Changing a nanobody one residue at a time against a putative restriction endonuclease

The target is a putative restriction endonuclease domain-containing protein from Cyanophyceae, or possibly one domain of it: MIIGNQTMTTTQVQKLTFDNFLEQCPETGIYEFVKGEIVEVRATRNHDDVANLLLFCFNDEIRRLNLNLVVTNTAVIKTVTKDGLEQGRNPDVSVIDRTIWRSNRSDYNALEVPIQLAVEVTSTNWEDDYVDKLEEYQRLGISEYWIVDYLAIASRAYLGNPKIPTIFVYCLDEKSQYQKTQFRGTDRIISPTFSELSLTAEQVLNA

The starting binder is a nanobody: EVQLVESGGGLVQAGGSLRLSCVASGIGAGLVVNAWYRQPPGNERDWVATITAAGTFYADSVKGRFTVSRDNAKNTLYLQMNSLEPEDTATYYCWDLRRMIWGQGTLVTVSS

This is the structural model for those sequences.
Amino acid sequence: MIIGNQTMTTTQVQKLTFDNFLEQCPETGIYEFVKGEIVEVRATRNHDDVANLLLFCFNDEIRRLNLNLVVTNTAVIKTVTKDGLEQGRNPDVSVIDRTIWRSNRSDYNALEVPIQLAVEVTSTNWEDDYVDKLEEYQRLGISEYWIVDYLAIASRAYLGNPKIPTIFVYCLDEKSQYQKTQFRGTDRIISPTFSELSLTAEQVLNA
Amino acid sequence: EVQLVESGGGLVQAGGSLRLSCVASGIGAGLVVNAWYRQPPGNERDWVATITAAGTFYADSVKGRFTVSRDNAKNTLYLQMNSLEPEDTATYYCWDLRRMIWGQGTLVTVSS
């Protein structure tokens, strides 16, 4: 609580620091650190089916092409907001350079370096994916960011009219700004990270 | 098509310094997210340092000794390596994260 015009009964509850989050984060479960609070990530089975399909498809591609990448759903990525707040994000799927991932295998600390590709599968808190996370990932320099809106839950400003399930792929341009492409229905998804990927939007959206 | 060319490697005594350069050339060769990797003899390629618009990042083994920087007007990435150790001996590679392309590498040998 911020002291305004109230009299002297103010007690300011301290928000956690990022280091507090790392120290206090439970050993089981998936958590993010958002605006000074530890937030548990919970997902429906449908959400998980979509995320897991992508995780497996990316892993198959990595193995098939012997790419120097790993894919995981448990990486915590340290990001910073426009206002300088430190965040801890756990993308639904993360594609990370293998040597970065292996550099401190026993370390519980968040990854602070940009990863190659992040995926967010939408839920009821969809605005975070389209606004805050997008801005944080762009600032950090994550090369490729997917928003998988299998529910068509975002507003018409993002999805158009009528709203239909959509995969958005954001890629950094030469000015460190995300450029958006979108894929729907039978469109083959185009991913610079996985340039030979043979996967259509509906295969992901209907997982 | 963009190409990356490293230079500045060589033989140096332990405790010495070297500055590596990586020049990006070609249409659209702007630097956005770039990294240095190294491959010690007989070993896998390891990450060394990354530079983005937001800042610089380093592997624990090189923090405080190496500095990554860039000159975007010249499309050139740099790695300043100080207090070199024999364990820093490797071929050093420039990496462009957006384009997923490597340079050809420049050999650094650190003698005891």

Residues are numbered sequentially along each chain, not by an antibody scheme. Every structure and binding effect here is computed rather than measured.

The site centres on the target's loop from Glu112 to Ile115, along with Gln116, Gly141 and Ser143. The nanobody's CDR2 lies against target Pro114 and Arg139, its CDR1 meets Gly141, Glu174 and Ser176, and its CDR3 covers Gln116 and the stretch from Leu172 to Glu174. The framework also takes part, with binder Tyr37 hydrogen bonding to target Asp97 and binder Trp47 resting on target Ile100. Each trial alters the working design, meaning the best one so far, and is compared with it.

Trial 1 makes the change M100Y in CDR3, and predicted binding is weaker. The methionine lies against target Gln116 and Thr193. Tyrosine leaves them for target Leu69 and a hydrogen bond to the backbone of Asn68, while binder Arg98 loses contact with target Glu174. The new bond apparently does not repay the lost packing, and Met100 stays.

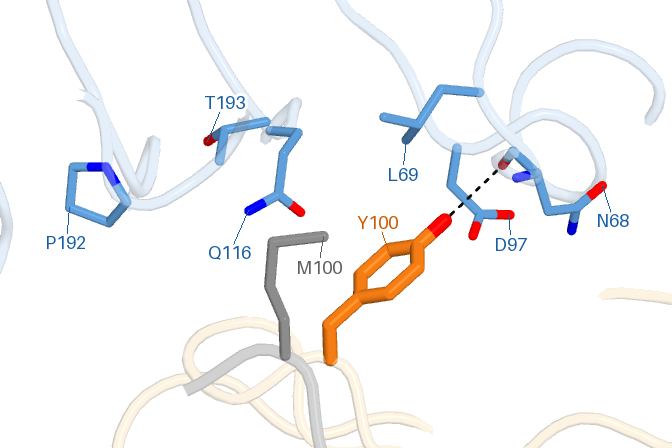
M100Y, with the old side chain in gray, the new one in orange, and target residues including Asn68, Leu69, Gln116 and Thr193 in blue. Here and below, any dashes link polar atoms that lie close in one sampled model; the text follows the consensus of the predictions, so the two can differ.

In trial 2, R98W in CDR3 weakens predicted binding. Like arginine, tryptophan touches target Leu172, Asp173 and Glu174 and bonds to the Leu172 backbone. The losses are next door: binder Leu97 gives up its backbone hydrogen bond to target Gln116, and binder Met100 leaves target Thr193. The bulky ring may displace the rest of the loop. Arginine is retained.

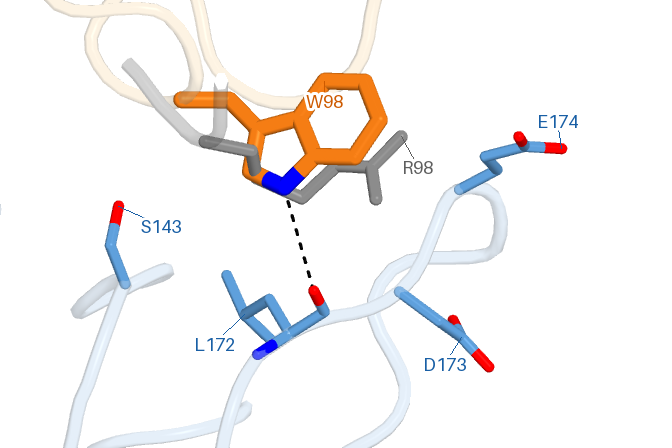
R98W beside target Leu172, Asp173 and Glu174.

Trial 3 brings A54Y into CDR2, and predicted binding is stronger. Both residues contact target Arg139, but an aromatic ring offers much more surface to a long arginine side chain than a methyl group does, which may explain the gain. Binder Tyr37 also picks up contact with target Ile100. A54Y joins the working design.

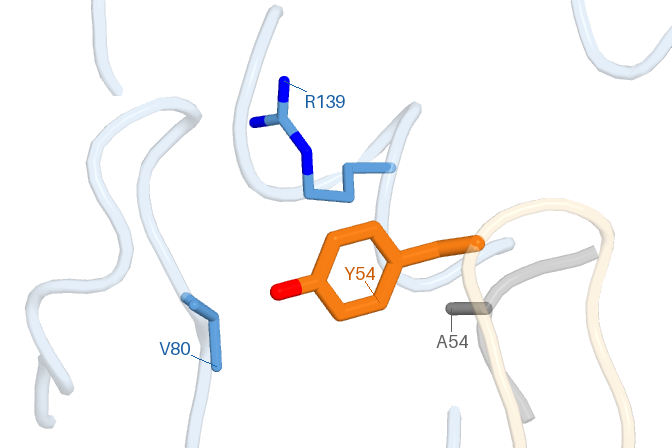
A54Y with target Val80 and Arg139.

With M100Q in trial 4, the design is predicted to bind more weakly. Glutamine is about as long as methionine, yet it only grazes target Leu69, Gln116 and Thr193, and binder Arg98 again loses target Glu174. Taken with the tyrosine result, this suggests that a flexible, nonpolar chain settles best here. The change is dropped.

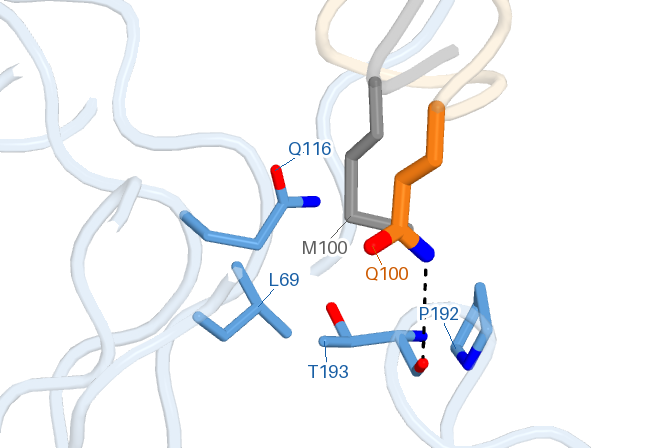
M100Q near target Leu69, Gln116 and Thr193.

Trial 5, A53G in CDR2, leaves predicted binding about the same. Alanine just brushes target Ser176, whereas glycine forms a backbone hydrogen bond to it. Binder Tyr54 adds bonds to target Gln177 and the Ser176 backbone. These bring no clear benefit, perhaps because glycine's flexibility or the cost of displacing water offsets them. Ala53 remains.

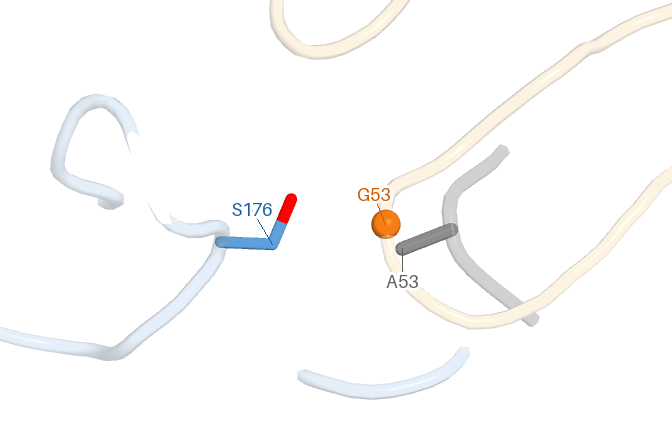
A53G next to target Ser176.

Trial 6 places V33Y in CDR1, and predicted binding is far weaker. In the working design, valine sits against target Pro114 and Gly141. The tyrosine cannot be positioned reliably, so its contacts are unknown. Since glycine has no side chain, valine is close to the target's main chain, and a large ring plausibly has no room. Valine stays.

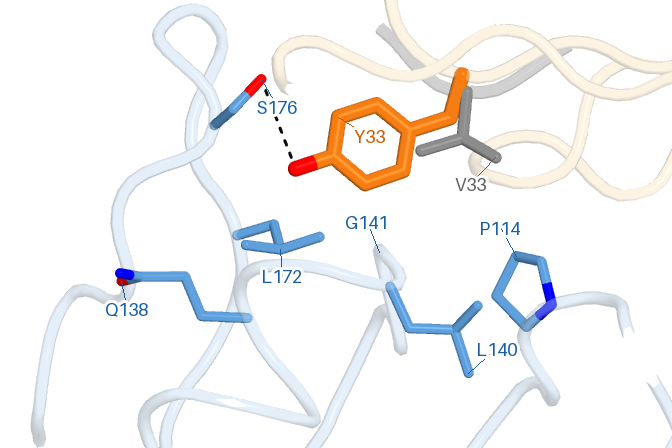
V33Y among target residues including Pro114, Leu140 and Gly141.

V33T, in trial 7, gives weaker predicted binding. Threonine resembles valine in shape but carries a hydroxyl in place of a methyl. It trades the packing on target Pro114 and Gly141 for a hydrogen bond to the Gly141 backbone. Elsewhere, binder Arg98 and Arg99 gain salt bridges to target Glu174 and binder Arg45 gains a backbone bond to target Thr99, while binder Tyr37 leaves target Ile100. Valine's nonpolar fit seems worth more than these polar additions, and it is kept.

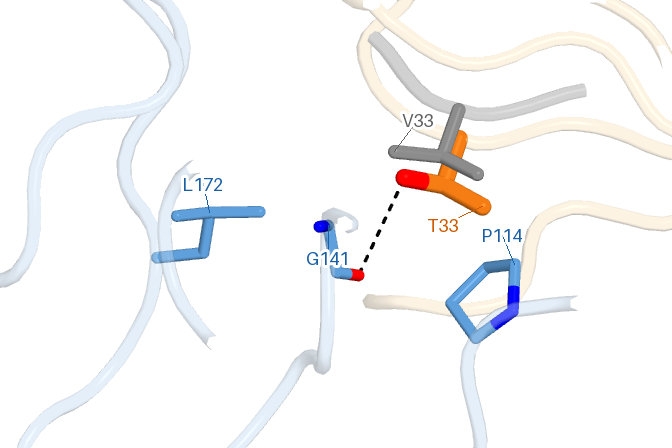
V33T with target Pro114, Gly141 and Leu172.

Trial 8 makes L97Q in CDR3, which strengthens predicted binding. Leucine rests on target Pro114 and Ser143 and has a backbone hydrogen bond to Gln116. Glutamine preserves that bond and adds others to target Ser143 and the Ile115 backbone. Its amide can both donate and accept hydrogen bonds, so it probably satisfies polar groups that leucine cannot. Binder Phe57 also gains contact with target Pro114, though binder Tyr37 loses target Ile100. L97Q is carried forward with A54Y.

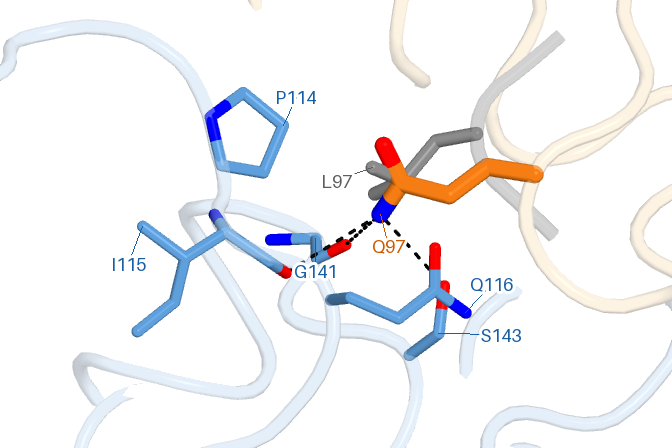
L97Q beside target Pro114, Ile115, Gln116 and Ser143.

Trial 9 is V33L, and binding is predicted to be weaker. Valine now contacts target Gly141, and leucine extends to Ser143 as well. Binder Arg98 gains target Asp173, but binder Thr50 comes off target Pro114 and binder Gln97 loses its backbone bond to target Gln116. The longer side chain may push its neighbours out of place. It is not adopted.

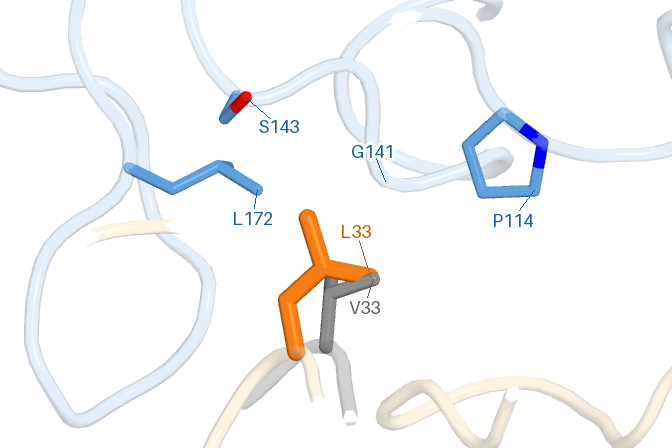
V33L near target Pro114, Gly141 and Ser143.

In trial 10, T52N in CDR2 makes predicted binding much weaker. Threonine presses against target Pro114, while asparagine loses that contact and merely skims Leu140. A proline ring offers a nonpolar surface, which likely suits threonine's methyl group better than an amide. Thr52 is retained.

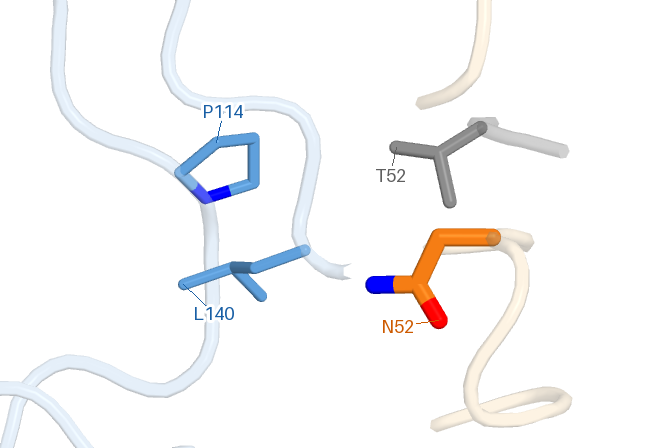
T52N with target Pro114 and Leu140.

Trial 11 introduces G28R in CDR1, with predicted binding essentially unchanged. Glycine hardly reaches target Glu174, whereas arginine forms a salt bridge with it, and binder Tyr37 gains contact with target Thr99. Charge pairs at the rim of an interface often add little because water competes for both partners, which may be the case here. The working design keeps Gly28.

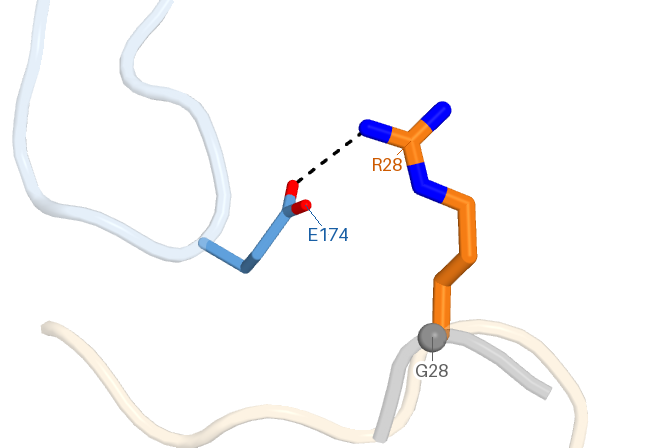
G28R and target Glu174.

After R98M in trial 12, predicted binding is weaker. Arginine lies along target Leu172 and Glu174, but methionine holds only Leu172. Methionine and tryptophan both remove the positive charge, so this acidic stretch of the target may prefer a long, slender side chain with a basic tip. Arg98 stays.

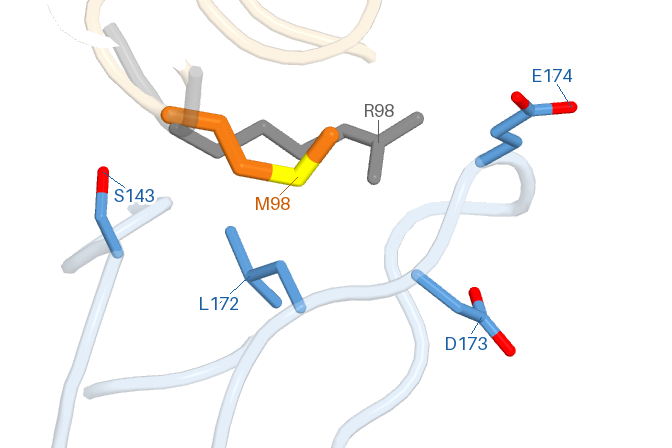
R98M alongside target Leu172, Asp173 and Glu174.

Trial 13, V33I, weakens predicted binding. Isoleucine keeps valine's contact with target Gly141 and adds Ser143 and Leu172, but binder Thr50 loses target Pro114, as it does with leucine. Even one extra carbon appears to disturb the packing nearby, although the residue itself touches more of the target. Valine remains.

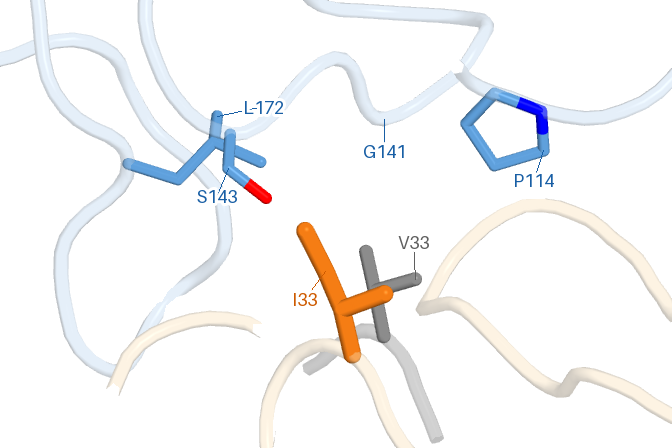
V33I among target Pro114, Gly141, Ser143 and Leu172.

Trial 14 makes G55S in CDR2, and predicted binding is stronger. Neither residue has a lasting contact with the target, and the only gain is between binder Tyr37 and target Thr99. The contacts do not readily explain the result, though serine may steady the loop by restricting its backbone. G55S enters the working design.

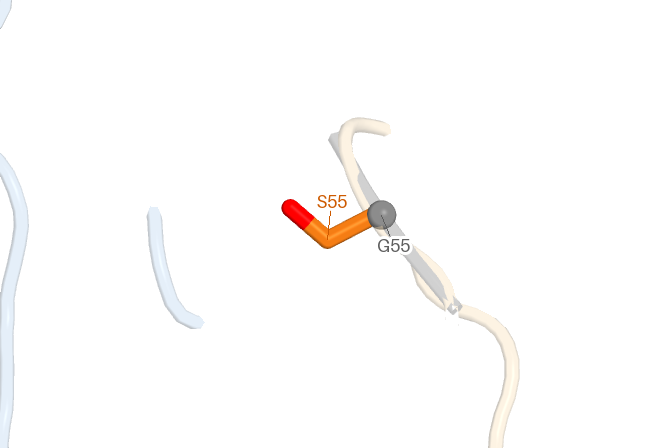
G55S, with no target residue close enough to be drawn.

With G28A in trial 15, predicted binding stays about level. Glycine's faint contact with target Glu174 gives way to an alanine with no consistent partner, while binder Arg98 gains target Asp173. Together with the arginine result, this suggests that position 28 contributes little. The change is set aside.

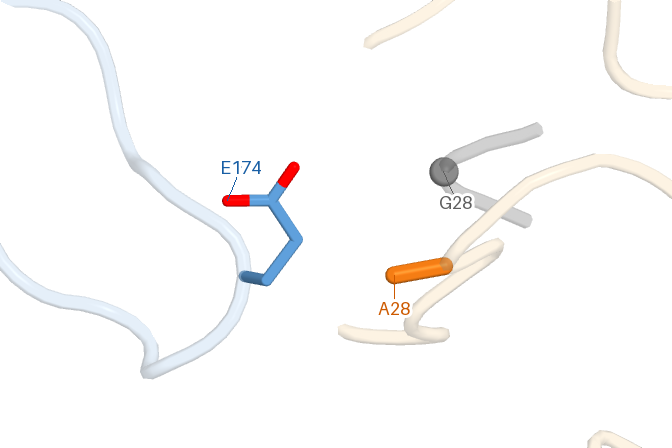
G28A with target Glu174.

The best design overall is A54Y+G55S+L97Q. Its interface is modelled with confidence, and its predicted binding is far stronger than that of the starting nanobody.

Its sequence is: EVQLVESGGGLVQAGGSLRLSCVASGIGAGLVVNAWYRQPPGNERDWVATITAYSTFYADSVKGRFTVSRDNAKNTLYLQMNSLEPEDTATYYCWDQRRMIWGQGTLVTVSS

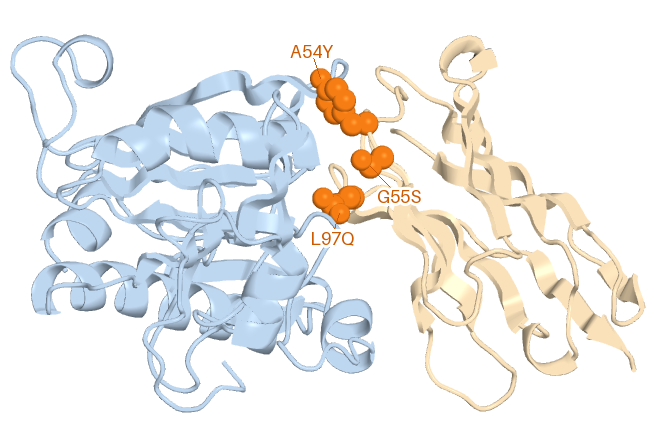
The whole final complex, with the target in pale blue, the binder in pale orange and the side chains of A54Y+G55S+L97Q as orange spheres.

Against this target, the predictions favor close nonpolar packing around its Pro114 and Gly141, with well-placed hydrogen bonds alongside. Binder Thr50, Thr52 and Phe57 cover the proline, and threonine at 52 is strongly preferred to asparagine. Binder position 33 calls for a small, nonpolar side chain, with valine ahead of every larger or more polar one tried. At binder position 97, glutamine is favored, bonding in the final model to target Gln116, Ser143 and the backbones of Ile115 and Gly141.

Around that centre, the predictions favor an aromatic binder Tyr54 against target Arg139, a long, basic Arg98 along target Leu172 and Glu174, and a flexible, nonpolar Met100 against target Leu69, Gln116 and Thr193. Serine is preferred to glycine at binder position 55 despite having no steady contact. The framework's Tyr37 and Trp47 also sit in the interface, though no trial tests them.

The changes to avoid are extra bulk at binder positions 33 and 98, loss of the charge at 98, and polar groups that displace packing at 33, 52 or 100. A new hydrogen bond or salt bridge does not by itself mean stronger predicted binding, so weigh it against the contacts that the residue and its neighbours give up.